The surface that the binder covered was a patch of nonpolar side chains, contributed by helices and a connecting loop and bordered by charged residues. It belonged to an RNA polymerase sigma-70 region 4 domain-containing protein from a Patescibacteria bacterium.

The target had the sequence: MNETLKNEPIDPNEKGKERVDAWLRSQGLSTRESEIIKLRLGVDESSIFTLEEVGMMFKVNREHIRQIEAKALRKLGGDVNQVRETLQGILRGSEQKE

The starting design was a minibinder of 86 residues: SEEEERLIEALLELAEEAGESFLEARDYLIENGYGEYAESIARVAALFTAREIRANPGLTREEIIEIFDREFGFIFTIFLKVMMPQ

Computed backbone of the complex, before any changes:
């Protein structure tokens, strides 16, 4: 049985996930912005979620998700590829570049 | 597609019958006033599970249930972070 719905004491990627969340918070993102950007960019172990899929999760239309993503990217510097690489590096523990 | 939607609906029925983690999480959402989101979250999990089935045609029923519970659990955890922050 998958124990992710239960409070598991040890997750091999837990430290990396904590680093990413802390960094996103330091950049001024809300929890909502942070979680949406991670789903959209595919930073966690999961697949990349489309705008519609994220919208289904929260019962909002895809345009609303697009606007939240755009706001998050502006706070992070605006280049989606650089942001993805930065977040992936933080997840793994690599030094952030630019 | 209509074929994809039929698979998604079959997976939702399977989750209702046998998805232990899904049922626990759904009850939690209902108890906390988020019951209206349970189906939409489950549909996202079913969509990702359907993709796994297409990629791996030999999956057993038990393997499919395990995949669904994993996908739902991941999405559920994110939902809680956004909608029920500490």
């Amino acid at each position: 049985m998958n124990e992710t719905l239960k409070n598991e004491p040890i997750d091999p990627n837990e430290k990396g996930k904590e680093r990413v969340d802390a960094w996103l918070r330091s950049q001024g993102l809300s929890t909502r912005e942070s979680e949406i950007i991670k789903l959209r960019l595919g930073v966690d172990e999961s697949s990349i979620f489309t705008l519609e899929e994220v919208g289904m999760m929260f019962k909002v239309n895809r345009e609303h998700i697009r606007q939240i993503e755009a706001k998050a990217l502006r706070k992070l510097g605006g280049d989606v590829n650089q942001v993805r690489e930065t977040l992936q590096g933080i997840l793994r523990g690599s030094e952030q570049k630019e | 597609s209509e074929e994809e939607e039929r698979l998604i609906e079959a997976l939702l029925e399977l989750a209702e019958e046998a998805g232990e983690s899904f049922l626990e999480a759904r009850d939690y959402l209902i108890e906390n006033g988020y019951g209206e989101y349970a189906e939409s979250i489950a549909r996202v999990a079913a969509l990702f599970t359907a993709r796994e089935i297409r990629a791996n045609p030999g999956l057993t029923r038990e393997e499919i249930i395990e995949i669904f519970d994993r996908e739902f659990g991941f999405i559920f955890t994110i939902f809680l972070k956004v909608m029920m922050p500490q």

All structures and binding effects described here were computed, and would need to be confirmed by experiment.

The binder met the target with helices 3 and 4. Its nonpolar side chains lay against target L39, F49, M56, M57 and F58, while binder R51 formed a salt bridge with target E53, and binder K81 with target D21 and E35. Each variant was made from, and compared with, the best design so far, called the template.

The replacement R70→H was a predicted regression from the template. Neither side chain at this helix 4 position made lasting contact with the target. Elsewhere, binder E36 exchanged its backbone hydrogen bond to target K59 for simple packing, but the contacts offered no direct explanation for the loss.

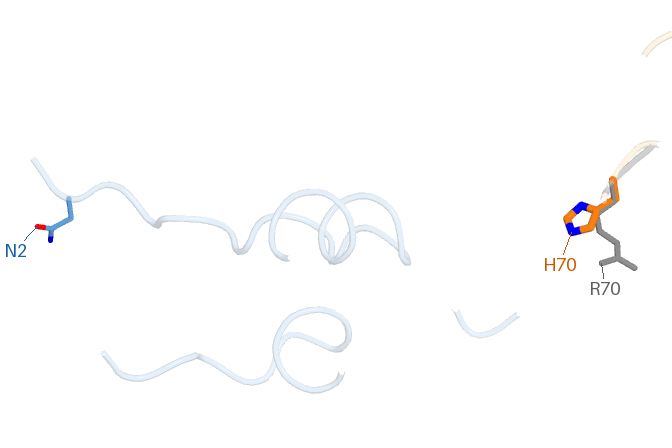
R70→H is shown with target N2, with the old side chain in gray, the new one in orange and the target in blue. Dashes in these pictures mark polar contacts in a single prediction; the discussion ignores those that don't recur across predictions.

With E36→N, predicted binding deteriorated sharply. The glutamate, in helix 3, had made the backbone hydrogen bond to target K59, whereas the asparagine variant could not be placed reliably on the target. Losing a negative charge near that lysine may have mattered.

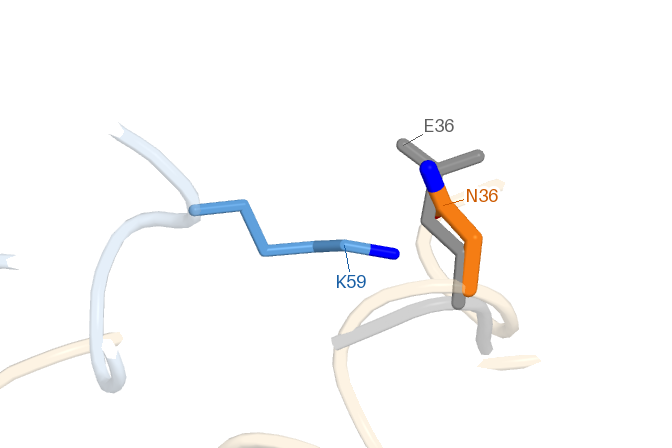
E36→N is shown beside target K59.

The variant V44→F + R70→M was judged strongly detrimental to modelled binding. Binder V44 had nestled against target F49, M56 and M57, while R70 had no stable partner, and no dependable complex emerged after the change. A phenyl ring may have been too large for the valine's space, although the two replacements were not tested separately.

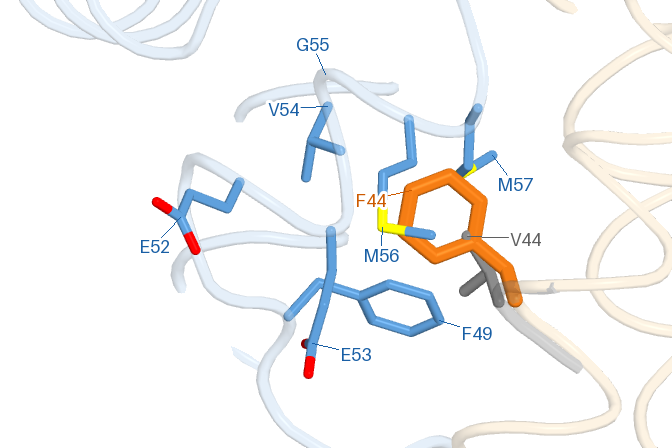
V44→F is shown among target F49, E53, M56 and M57, with the variant laid onto the earlier design's pose.

The A25→L form was predicted to perform far worse than the template. Neither residue at this helix 2 position held a contact with the target, yet the binder shifted, separating its I75 from target F49 and breaking the salt bridge from its K81 to target D21. The larger side chain may have disturbed the binder's own helix packing, and through it the binding face.

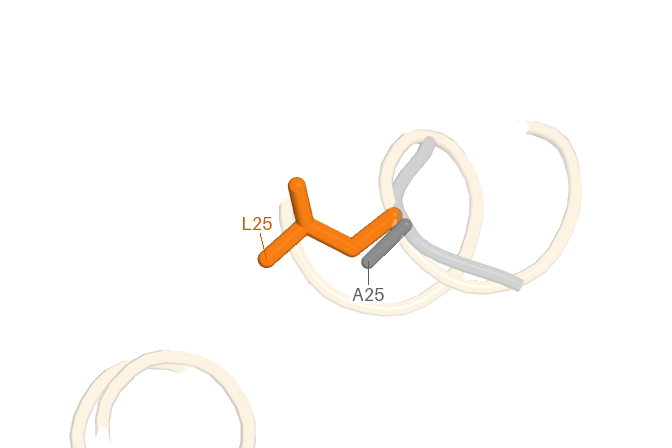
A25→L is shown with the old binder laid onto the new pose and no target residue near enough to draw.

I41→L was a predicted improvement on the template. The isoleucine, in helix 3, had only grazed target M57, whereas leucine packed against it. Binder L47 also moved its contact from target E53 to M56. Leucine is the same size as isoleucine but branches farther from the backbone, which probably suited both the helix and the reach to the methionine. This variant became the template.

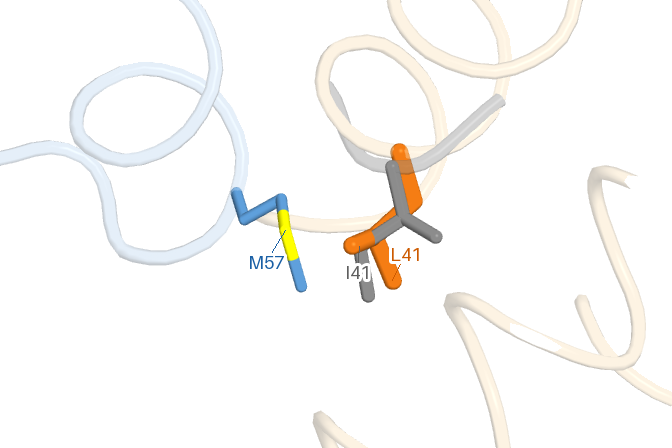
I41→L is shown beside target M57.

On making E36→W, modelled binding fell steeply. In the template, the glutamate lightly touched target K59. Tryptophan instead lay against target K17, V20, K38, D44 and L91, with the binder in a different orientation. These contacts therefore belonged to another arrangement and were not additions to the existing interface.

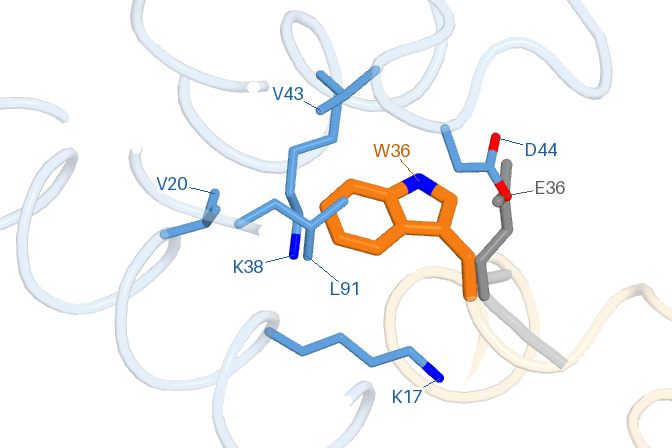
E36→W is shown with target K17, V20, K38, D44 and L91, with the old binder laid onto the new pose.

For I78→N, the computed verdict was strongly detrimental. Binder I78, in helix 4, had rested against target E35, L39 and M57, and the variant had no well-defined binding position. An amide is costly to bury without hydrogen-bonding partners, which this largely nonpolar site probably could not supply.

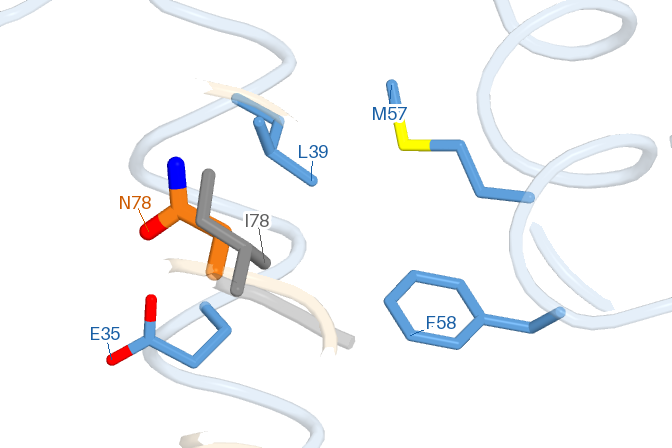
I78→N is shown among target E35, L39, M57 and F58.

The I78→Y + K81→H form was also expected to bind far less well than the template. No reliable complex was obtained to replace the packing of binder I78 or the salt bridges from binder K81 to target D21 and E35. Tyrosine may have crowded the site, and the shorter, mostly neutral histidine would be a poor substitute for lysine, but their separate effects remained unknown.

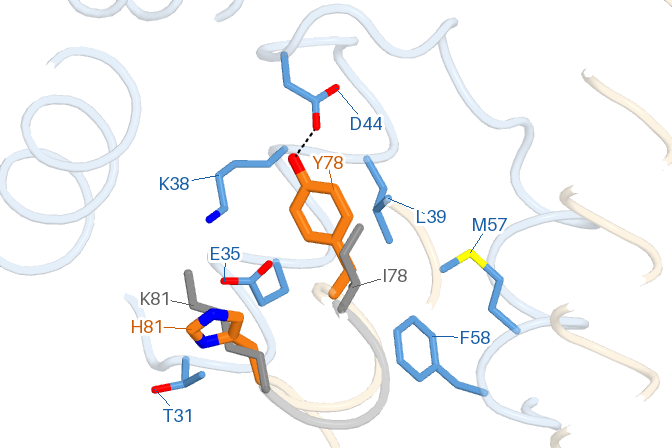
I78→Y + K81→H is shown with target E35, K38, L39, M57 and F58.

Y37→Q was a large predicted regression. The tyrosine, in helix 3, had lain against target F58 and K59, while the glutamine variant could not be docked with confidence. Glutamine is polar but lacks a broad ring face, which may have been needed against the phenyl ring and the lysine's hydrocarbon stem.

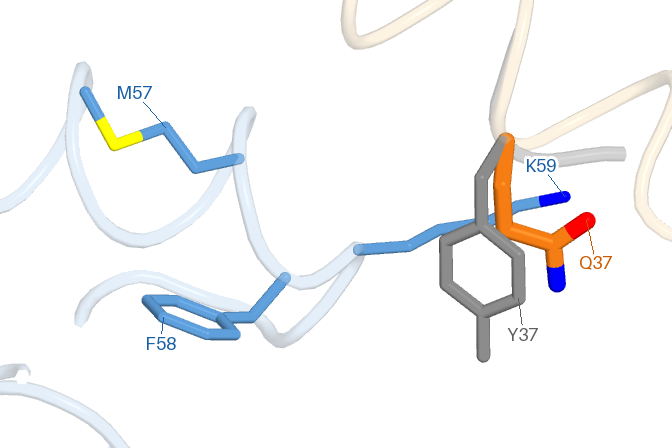
Y37→Q is shown with target M57, F58 and K59.

With Y37→F, predicted binding deteriorated, though less severely. Phenylalanine retained the packing against target F58 and K59, so the contacts alone did not explain the decline. Since only the hydroxyl group had been removed, some polarity on the ring appeared useful.

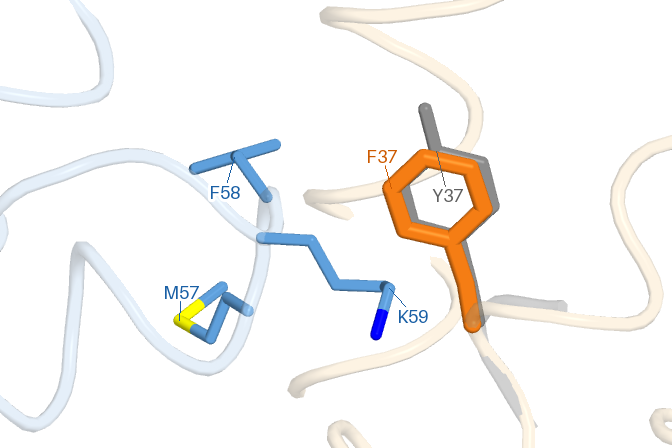
Y37→F is shown beside target M57, F58 and K59.

F79→A proved highly detrimental in the prediction. Binder F79, in helix 4, had packed against target F58, and with alanine the binder's placement became uncertain. Cutting the ring back to a methyl group probably left a gap at the interface, and may also have loosened the binder's core.

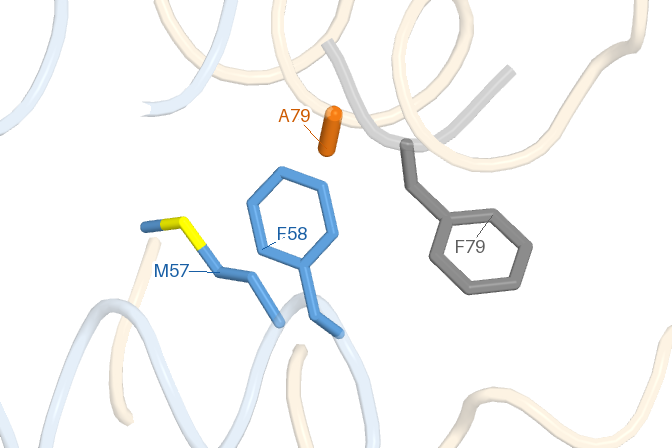
F79→A is shown with target M57 and F58.

The Y37→N form was computed to perform far worse than the template. Where tyrosine had packed against target F58 and K59, asparagine merely brushed these residues and M57. Binder L47 also slipped from target M56 back to E53. As with glutamine, an amide seemed unable to stand in for the ring.

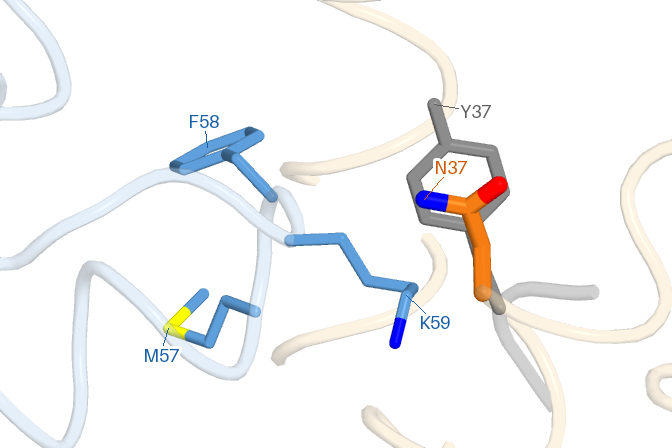
Y37→N is shown near target M57, F58 and K59.

F74→I was a marked step backward in predicted binding. The phenylalanine, in helix 4, had spanned target L39 and F49, but isoleucine made only glancing contact with target S46 in the loop. Nonpolar character was apparently insufficient without the reach and flat face of the ring.

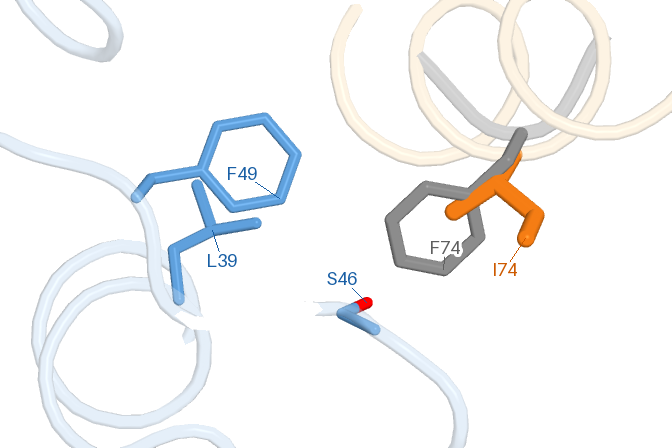
F74→I is shown with target L39, S46 and F49.

After E36→Q, modelled binding weakened greatly. Glutamine made a backbone hydrogen bond to target K59, which the glutamate had scarcely touched, so the contacts did not account for the result. Asparagine, tryptophan and glutamine all removed the negative charge, however, suggesting an electrostatic role for binder E36 even without a salt bridge.

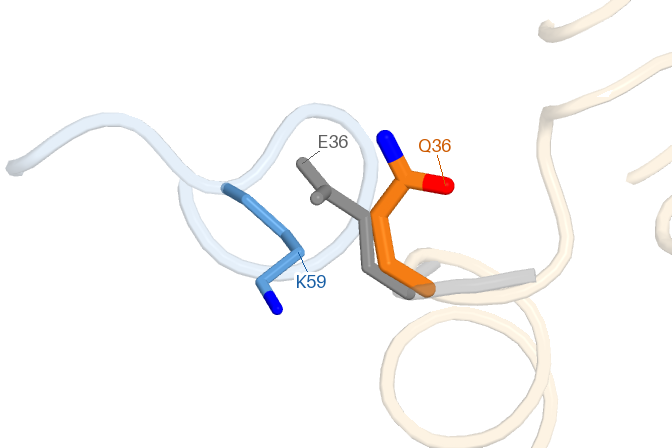
E36→Q is shown beside target K59.

The variant F48→R + I75→M was judged beneficial to predicted binding. Binder F48, in helix 3, had packed against target S47, F49 and E53. Arginine kept the packing against F49 and E53, and added a salt bridge to E53 and a hydrogen bond to the backbone of target I48. Its long stem and charged tip seemed well suited to this border between nonpolar and acidic surface. In helix 4, M75 touched target F49 and M57 as isoleucine had, while binder V44 exchanged target M57 for E53. Neither replacement was tested alone, so the gain belonged to the pair, and both joined L41 in the template.

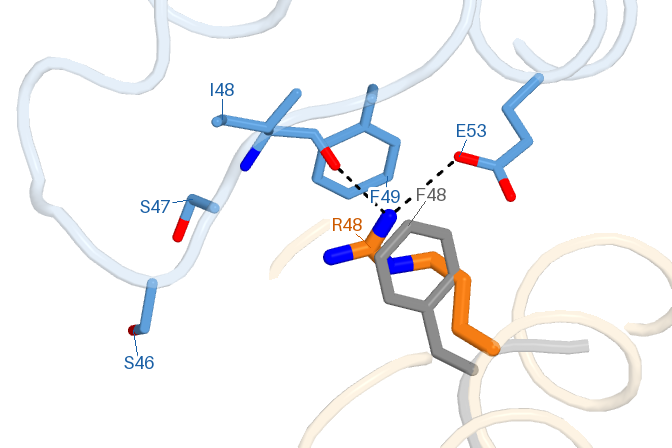
F48→R is shown with target S46, S47, I48, F49 and E53.

The Y37→R + L47→D form was predicted to fare far worse than this new template. Arginine kept the tyrosine's contact with target K59 but not with F58, and binder E36 lost its packing against K59. In helix 3, aspartate gave up the leucine's contact with target M56 and placed a negative charge near target E53. Lost packing and repulsion could both have contributed.

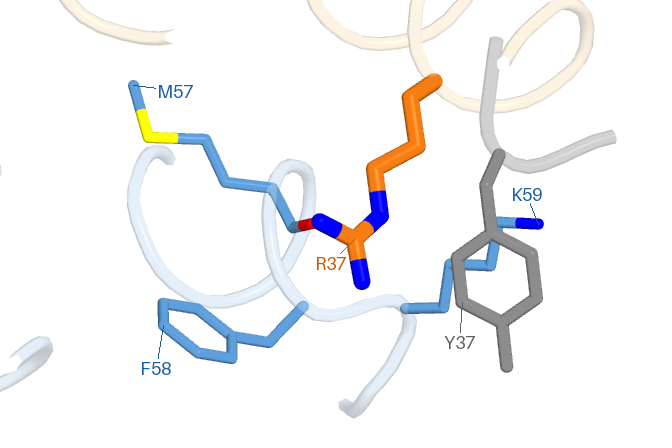
Y37→R is shown with target M57, F58 and K59.

Y37→H brought essentially no change in predicted binding, and the template kept its tyrosine. Histidine likewise packed against target F58 and K59. Taken with the phenylalanine, amide and arginine variants, this suggested that the position was best served by an aromatic ring bearing a polar group.

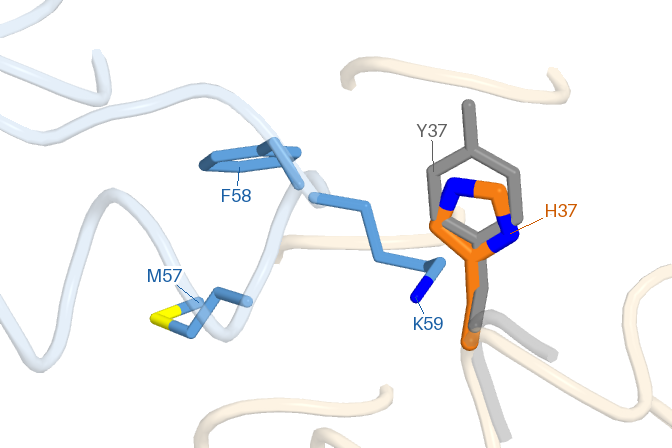
Y37→H is shown beside target M57, F58 and K59.

With V44→Y + R48→I, computed binding deteriorated severely. Binder V44 had fitted against target F49, E53 and M56, and binder R48 had bonded to target I48 and E53, but the variant gave no trustworthy complex. Isoleucine could not make those polar bonds, and a ring at position 44 may again have been too bulky. Either or both could have been responsible.

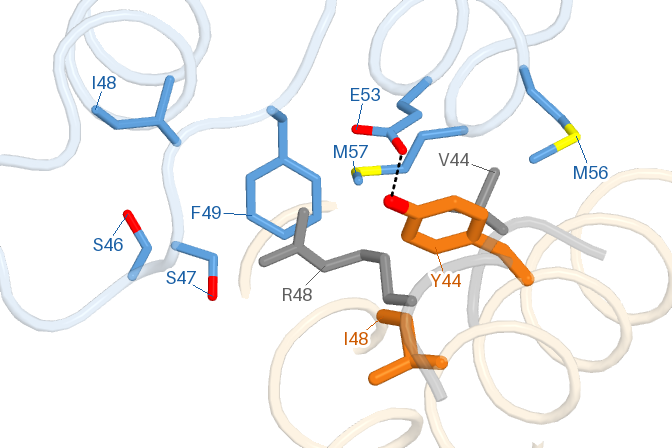
V44→Y + R48→I is shown with target I48, F49, E53, M56 and M57.

For Y37→R + E71→K, the predicted effect was strongly detrimental. In place of the tyrosine's packing, arginine only skimmed target M57 and F58, and the lysine in helix 4 lost the glutamate's faint contact with target F49. The binder shifted, bringing its S40 and V44 onto target M57 and its E4 near the like charge of target E52. Binder R51, F74 and M75 parted from target E53, L39 and M57, respectively. Loss of the ring at position 37 was a plausible cause, but the charge reversal could not be excluded.

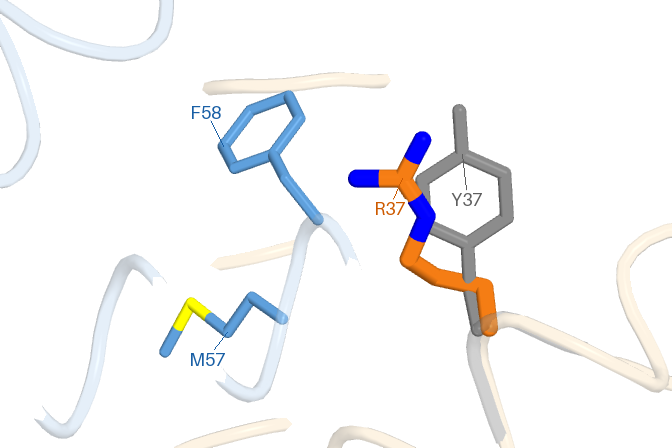
Y37→R is shown with target M57 and F58, with the old binder laid onto the new pose.

The best design overall thus carried I41→L + F48→R + I75→M. It was predicted to bind far better than the starting design, and its interface was modelled with confidence.

Its sequence was: SEEEERLIEALLELAEEAGESFLEARDYLIENGYGEYAESLARVAALRTAREIRANPGLTREEIIEIFDREFGFMFTIFLKVMMPQ

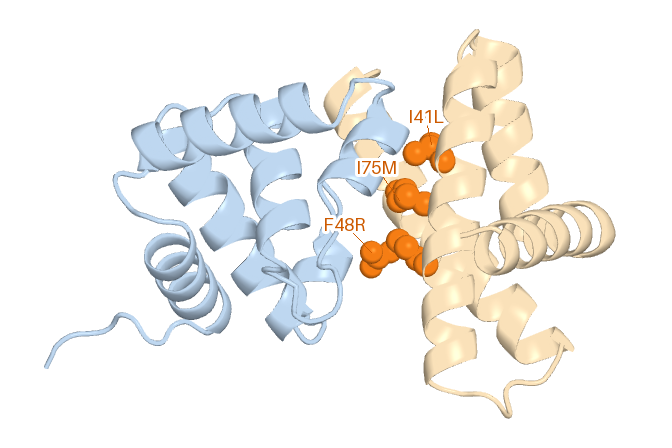
The final complex is shown with the target in pale blue, the binder in pale orange and the side chains that differ from the start as orange spheres.

Against this target, the predictions favored a closely fitted nonpolar center. In binder helix 3, this meant leucine at 41 against target M57, a compact valine at 44 against target F49 and M56, and leucine at 47 against target M56. In helix 4, it meant phenylalanine at 74 against target L39 and F49, methionine at 75 and isoleucine at 78 against target M57, and phenylalanine at 79, with binder V82 and M83, around target F58.

At the rim, they favored glutamate at binder position 36 and a polar aromatic ring, tyrosine or histidine, at 37, both near target K59. Positive side chains met the acidic border, with arginines at binder positions 48 and 51 facing target E53 and lysine at 81 facing target D21 and E35. The predictions argued against removing the rings at binder positions 37, 74 or 79, neutralizing 36, placing an amide at 78, or adding bulk at 25, away from the interface. On the less direct evidence of paired replacements, they also disfavored large rings at 44 or 78 and a negative charge beside target E53.